The target is a DUF402 domain-containing protein from Nocardia.

Target sequence: PPHPFGHIPGRAGTDGVGSSVLQLYRAGDAHSVWAFFRRGRLDHWYINFERPYRRGDTYFDTDDHGLDIVLRDGEWQWKDLDDVAGQVDSGRLTPAEADMVWAEAERVASALDRGDCWWLSRWQGWSPELRYSHRIVFGPS

Starting nanobody, numbered sequentially along the chain: QVQLVESGGGLVQVGGSLRLSCVVSGSDISYYMLGWYRQAPGKRREMVADIFPSGTAFYAGSVKGRFTISRDNAKKTSYLQMNNVKPEDTGVYYCRLGSGEGYWGQGTQVTVSS

All structures and binding outcomes here are computed predictions, and none comes from an assay.

## Variant 1: M33T, P53I

The binder's M33 (CDR1) rests on target W78 and W102, and its P53 (CDR2) also meets W102. Carrying M33T and P53I, the binder is predicted to bind far worse than the starting design, which remains the current lead. No reliable pose emerges. The branched replacements may fit the tryptophans poorly.

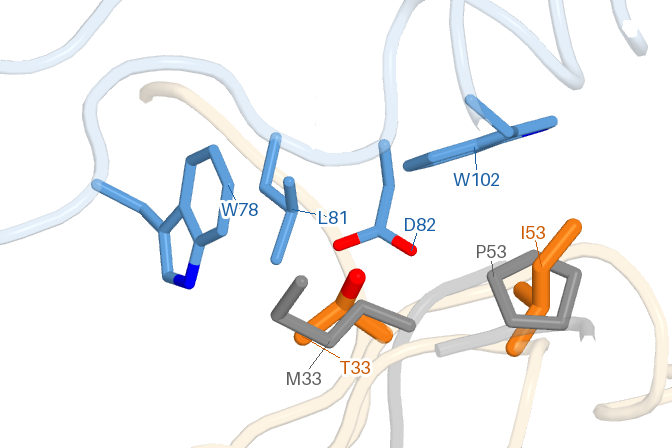
M33T and P53I, with old side chains gray, new ones orange, and target W78, L81, D82 and W102 blue. The close-ups each come from a single predicted structure, whose polar contacts are dashed; a bond that most other predictions lack is treated as absent in the text.

## Variant 2: Y32F, P53L

Y32F removes the hydroxyl from a CDR1 tyrosine lying against target D83 and A85, while P53L replaces the proline on target W102. The predicted call is sharply reduced binding, with no dependable pose. Both variants so far lose the proline, so its rigid ring may help shape CDR2.

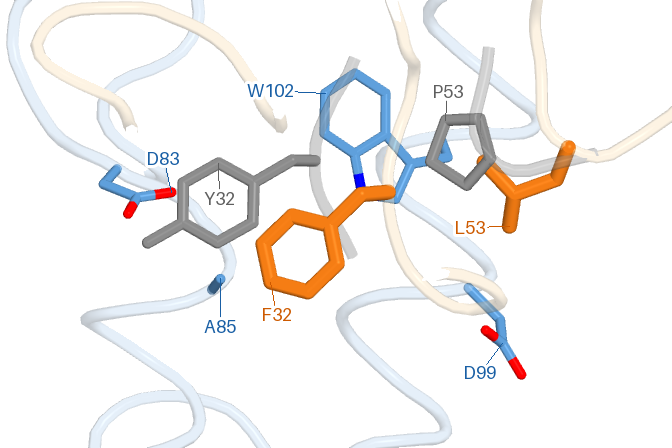
Y32F and P53L near target D83, A85 and W102.

## Variant 3: Y32I, G98N

Y32I replaces the ring on target D83 and A85, and G98N enlarges a CDR3 glycine that grazes D83. This variant shows poorer predicted binding. Its placement is uncertain, but lost ring packing or a less flexible CDR3 could be responsible.

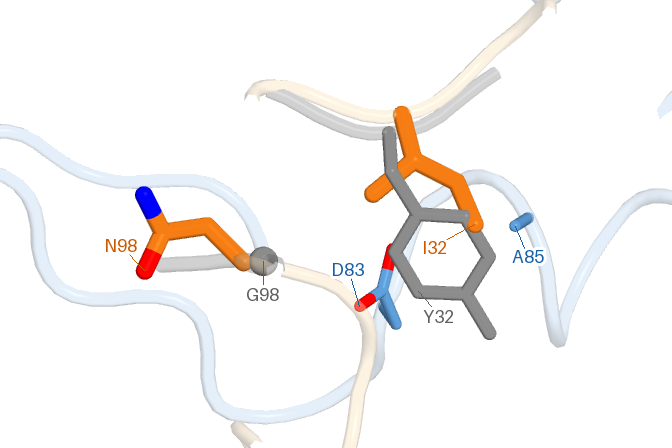
Y32I and G98N, laid onto the earlier pose, beside target D83 and A85.

## Variant 4: Y31N, S54G

In CDR1, Y31 sits against target A85, P95 and A98 and makes a backbone hydrogen bond to W102. In CDR2, S54 hydrogen-bonds to target E106. Y31N and S54G are expected to leave the binder holding the target less tightly. N31 only brushes target A85 and W102, and G54 hardly reaches E106, so both replacements seem too short.

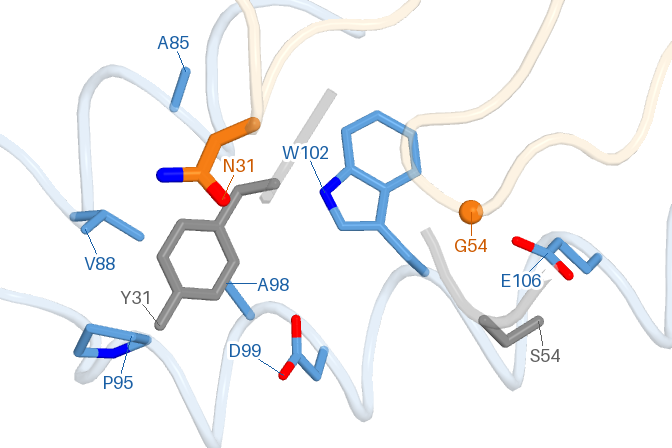
Y31N and S54G with target A85, P95, A98, W102 and E106.

## Variant 5: Y31T, F58L

Y31T shortens the tyrosine on target A85, P95 and A98, and F58L replaces a CDR2 ring on target A109, S110 and D113. With both, the binder is modelled as binding far worse than the current lead, and it cannot be placed confidently. Threonine, like asparagine, may cover too little of the tyrosine's nonpolar patch.

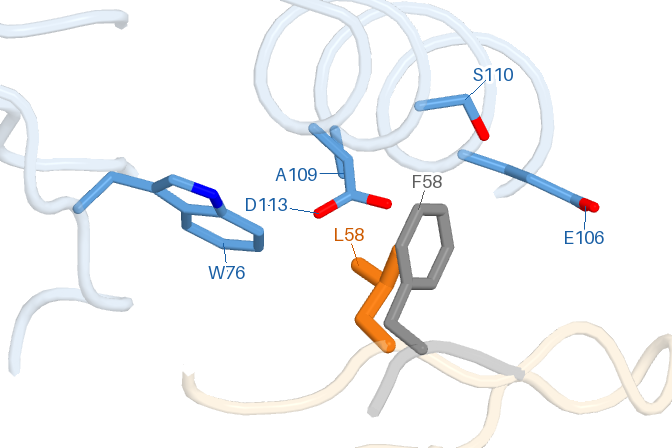
F58L beside target A109, S110 and D113.

## Variant 6: F52N, S54N

F52N replaces a CDR2 ring touching target W78, W102, A105 and E106, and S54N alters the serine bonded to E106. The prediction is a large loss of binding. There is no trustworthy pose, though a small polar amide is plausibly a poor partner for the tryptophans.

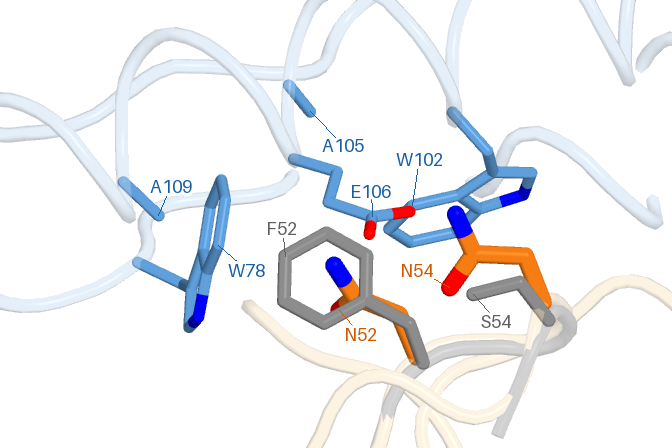
F52N and S54N, laid onto the earlier pose, near target W78, W102 and E106.

## Variant 7: P53I, F58L

P53I removes the proline on target W102, and F58L the ring along target A109, S110 and D113. The variant shows much poorer computed binding and no settled pose. This again fits a role for the proline, although neither change is tested alone.

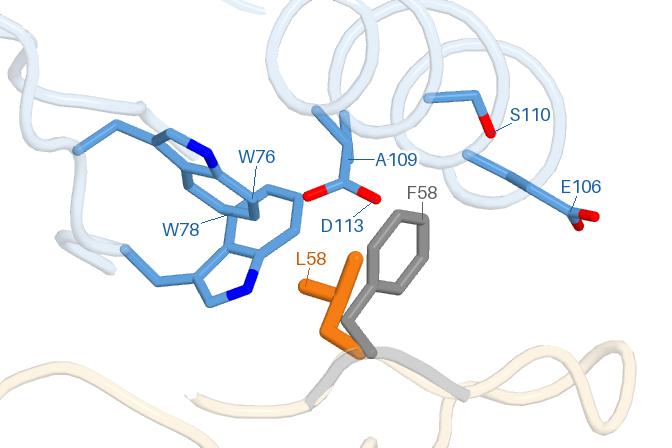
F58L, laid onto the earlier pose, near target A109, S110 and D113.

## Variant 8: M33P, G100L

M33P replaces the methionine on target W78 and W102, and G100L enlarges a CDR3 glycine that skims target K79 and D80. Together they are predicted to leave binding far weaker. The pose is unresolved. Adding proline and removing glycine both restrict the backbone, which may distort the loops.

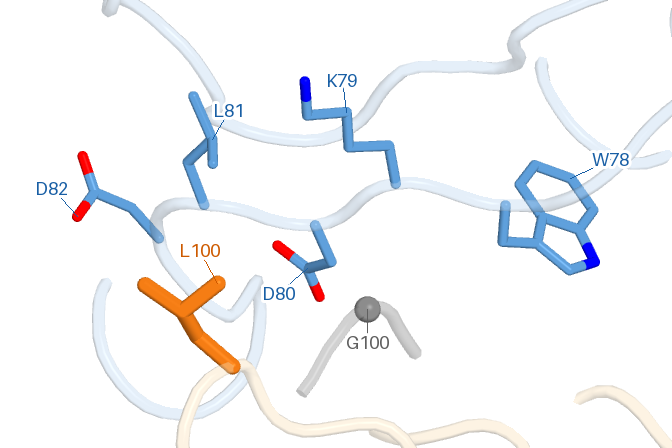
G100L, laid onto the earlier pose, beside target K79 and D80.

## Variant 9: Y32L, F52A

Y32L takes the ring off target D83 and A85, and F52A truncates the one on target W78, W102, A105 and E106. Carrying these, the binder is expected to bind far worse than the current lead. No clear pose results, but alanine probably leaves a gap against the tryptophans.

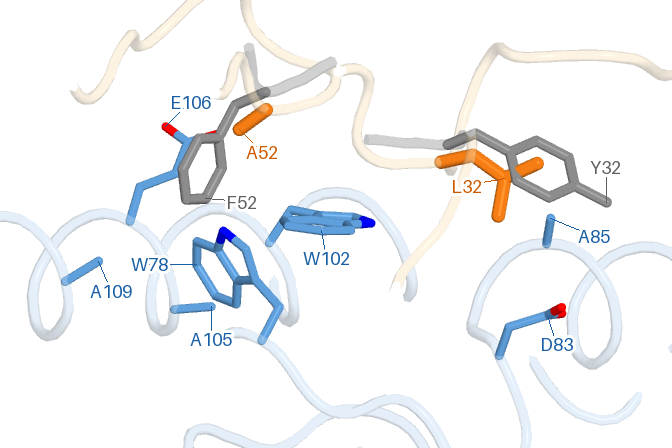
F52A and Y32L with target W78, D83, A85 and W102.

## Variant 10: F52L, T56R

F52L swaps the ring on target W78, W102, A105 and E106 for leucine. T56R replaces a CDR2 threonine that touches and hydrogen-bonds to target E106. The predicted call is enhanced binding, and this variant becomes the current lead.

L52 loses target A105 but keeps the other partners. R56 lies along target E106, hydrogen-bonds to S110 and forms a salt bridge with D113. Leucine likely preserves enough hydrophobic packing while the long, positive arginine suits this acidic helix, though their contributions cannot be separated.

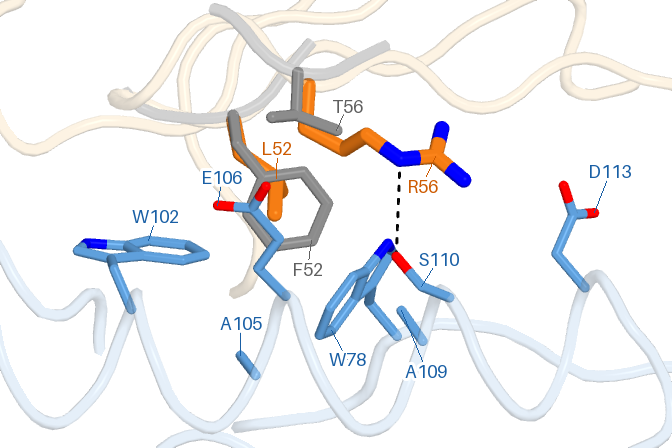
F52L and T56R with target W78, W102, E106, S110 and D113.

## Variant 11: M33R, R56H

M33R puts a charge where methionine meets target W78 and W102, and R56H replaces the arginine reaching target E106, S110 and D113. The variant shows poorer predicted binding than the current lead. R33 still contacts both tryptophans, but H56 keeps only target E106, and the binder's S99 loses its hydrogen bond to target D80. Histidine is probably too short and too weakly charged to replace the salt bridge.

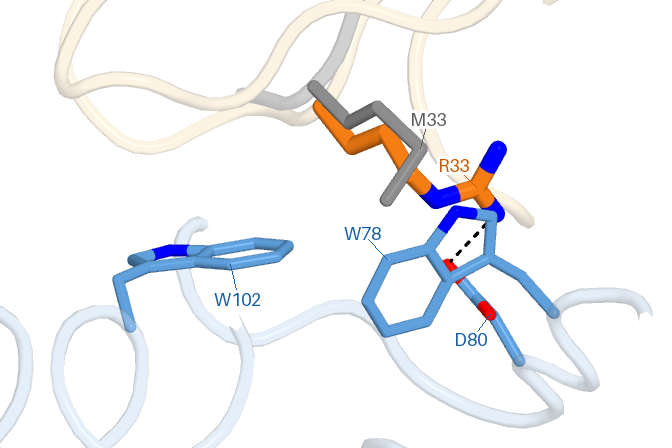
M33R beside target W78, D80 and W102.

## Variant 12: Y31S, Y32H

Y31S and Y32H replace the CDR1 tyrosines that together cover target D83, A85, P95 and A98. By prediction, they leave the binder attached far less tightly, with no reliable pose. Another small residue at position 31 suggests lost packing, though histidine may contribute.

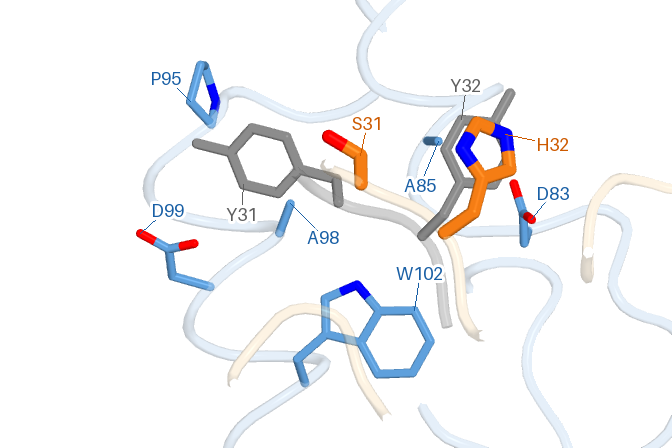
Y31S and Y32H near target D83, A85, P95 and A98.

## Variant 13: L52M, S99I

L52M changes the leucine on target W78, W102 and E106. S99I replaces a CDR3 serine that hydrogen-bonds to target D80 and makes a backbone hydrogen bond to D83. With these, the binder is computed to bind far worse than the current lead. M52 keeps leucine's partners and adds target A105, while I99 rests on target W78, K79 and D80 without either bond. Extra packing apparently cannot replace polar contacts with these aspartates.

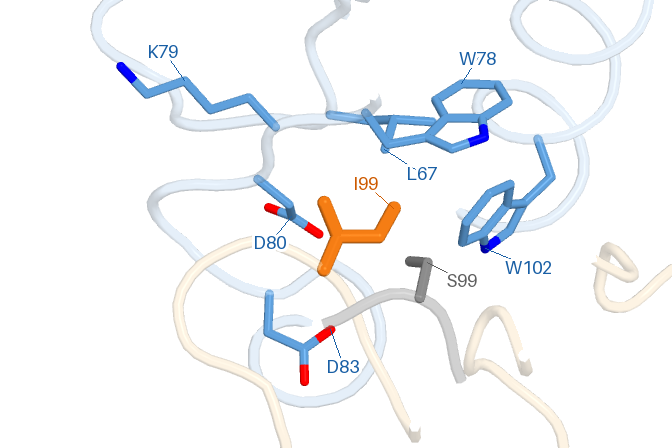
S99I among target W78, K79, D80 and D83.

## Variant 14: L52F, G100R

L52F restores phenylalanine where leucine meets target W78, W102 and E106. G100R replaces a glycine that now makes a backbone hydrogen bond to target D83. The predicted effect is greatly reduced binding, without a credible pose. Phenylalanine fits in the starting design, so crowding by R100 is the likelier cause.

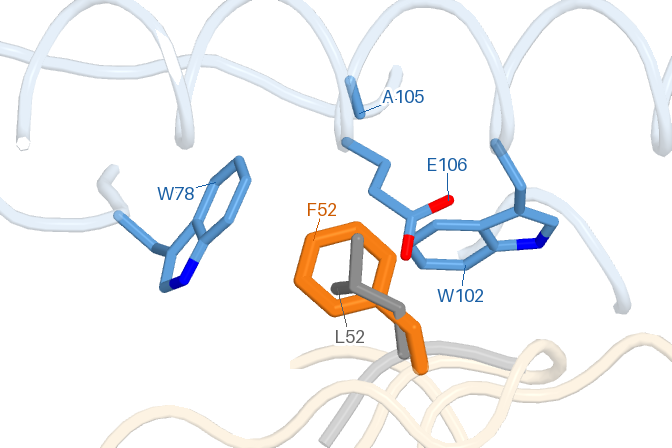
L52F with target W78, W102, A105 and E106.

## Variant 15: Y31K, F58Y

Y31K replaces the tyrosine on target A85, P95 and A98, and F58Y adds a hydroxyl to the ring on target W76, A109, S110 and D113. This variant shows far poorer modelled binding. It docks differently, with K31 on target W76 and Y58 on target A85, perhaps because Y31 no longer anchors CDR1.

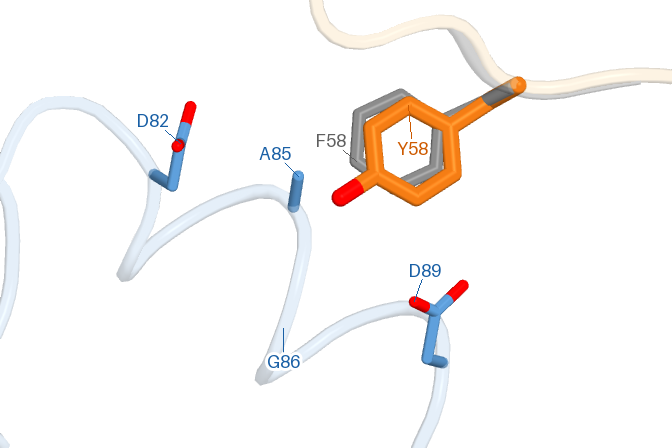
F58Y, with the old binder laid onto the new pose, near target D82, A85, G86 and D89.

## Variant 16: G98P, G102L

G98P and G102L replace CDR3 glycines that only brush target D83. They are expected to leave the binder holding on far less tightly, and no firm pose emerges. Such faint contacts do not explain the loss, but the loop may need glycine's flexibility.

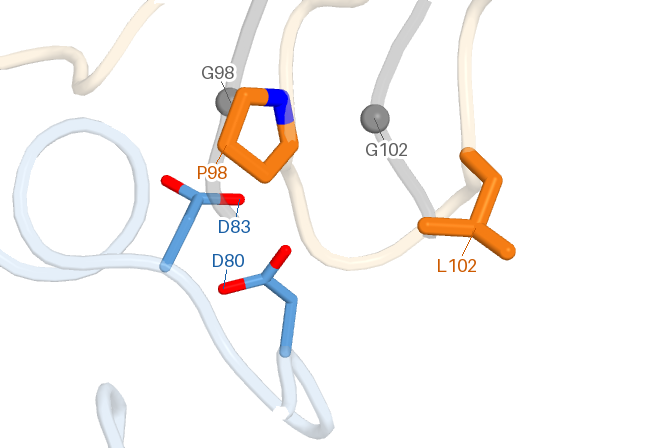
G98P and G102L near target D80 and D83.

## Variant 17: D50W, G100R

D50W enlarges a CDR2 residue that grazes target W78, and G100R replaces the glycine bonded to target D83. Carrying both, the binder is predicted to bind far worse than the current lead. Its position is uncertain, and either bulky side chain could crowd the interface.

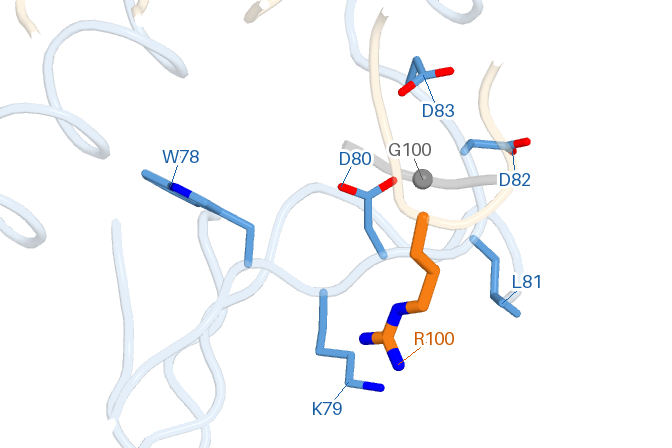
G100R, laid onto the earlier pose, near target D80, D82 and D83.

## Variant 18: D28S, F58N

D28S changes a CDR1 residue with no stable target contact, and F58N removes the ring on target W76, A109, S110 and D113. The predicted call is enhanced binding, and both changes are carried forward.

Neither new residue contacts the target consistently, but the pose shifts. The binder's Y31 now lies against target D99 and hydrogen-bonds to it and to the P95 backbone, giving up its backbone bond to W102. Its Y32 leaves target D83, and its M33 leaves target W78. Removing the ring may let the binder resettle, and dropping a negative charge may ease repulsion from this acidic surface.

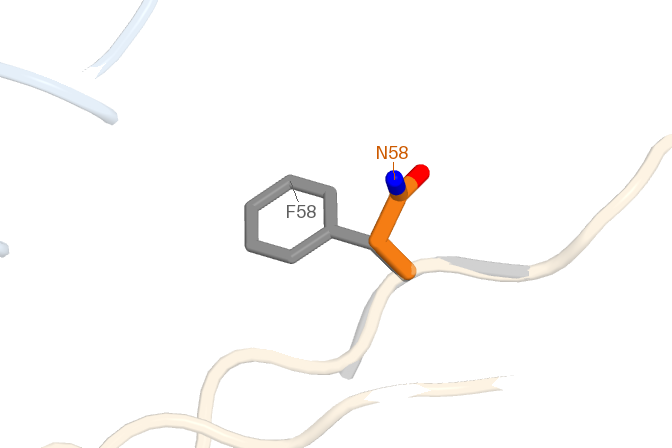
F58N, with the old binder laid onto the new pose and no target residue close enough to draw.

## What the predictions favor

The best design is variant 18, carrying D28S, F52L, T56R and F58N. It is predicted to bind far better than the start, with a confidently modelled interface.

Final sequence: QVQLVESGGGLVQVGGSLRLSCVVSGSSISYYMLGWYRQAPGKRREMVADILPSGRANYAGSVKGRFTISRDNAKKTSYLQMNNVKPEDTGVYYCRLGSGEGYWGQGTQVTVSS

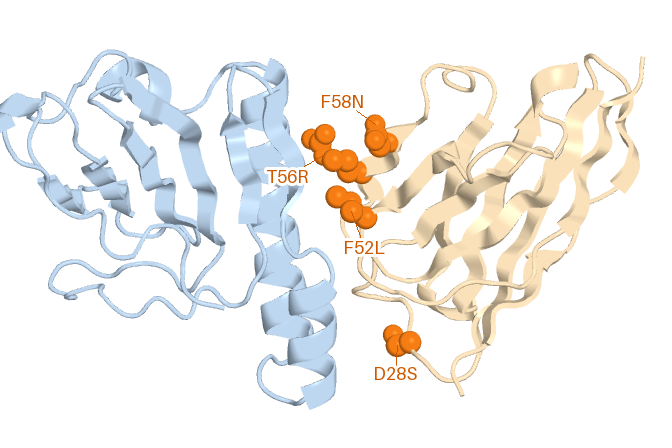
The final complex, with the target pale blue, the binder pale orange and side chains that differ from the start as orange spheres.

The predictions favor tyrosines at binder positions 31 and 32. Y31 covers target A85, V88, P95 and A98 while hydrogen-bonding to D99 and the P95 backbone, and Y32 touches target A85 and bonds to D89. In CDR2, they favor a sizeable hydrophobic residue at 52, here leucine against target W78, L81 and W102, along with P53 on W102 and S54 on E106. A long positive side chain suits position 56, where arginine forms salt bridges with target E106 and D113. In CDR3, small S99 and G100 supply hydrogen bonds to target D82. Binder positions 28 and 58 need no direct contact.

Because every change comes paired with another, the cautions are inferences. The predictions disfavor replacing either CDR1 tyrosine, M33 or P53, putting a small or polar residue at 52, shortening R56, making position 99 hydrophobic, and adding bulk or rigidity at the CDR3 glycines.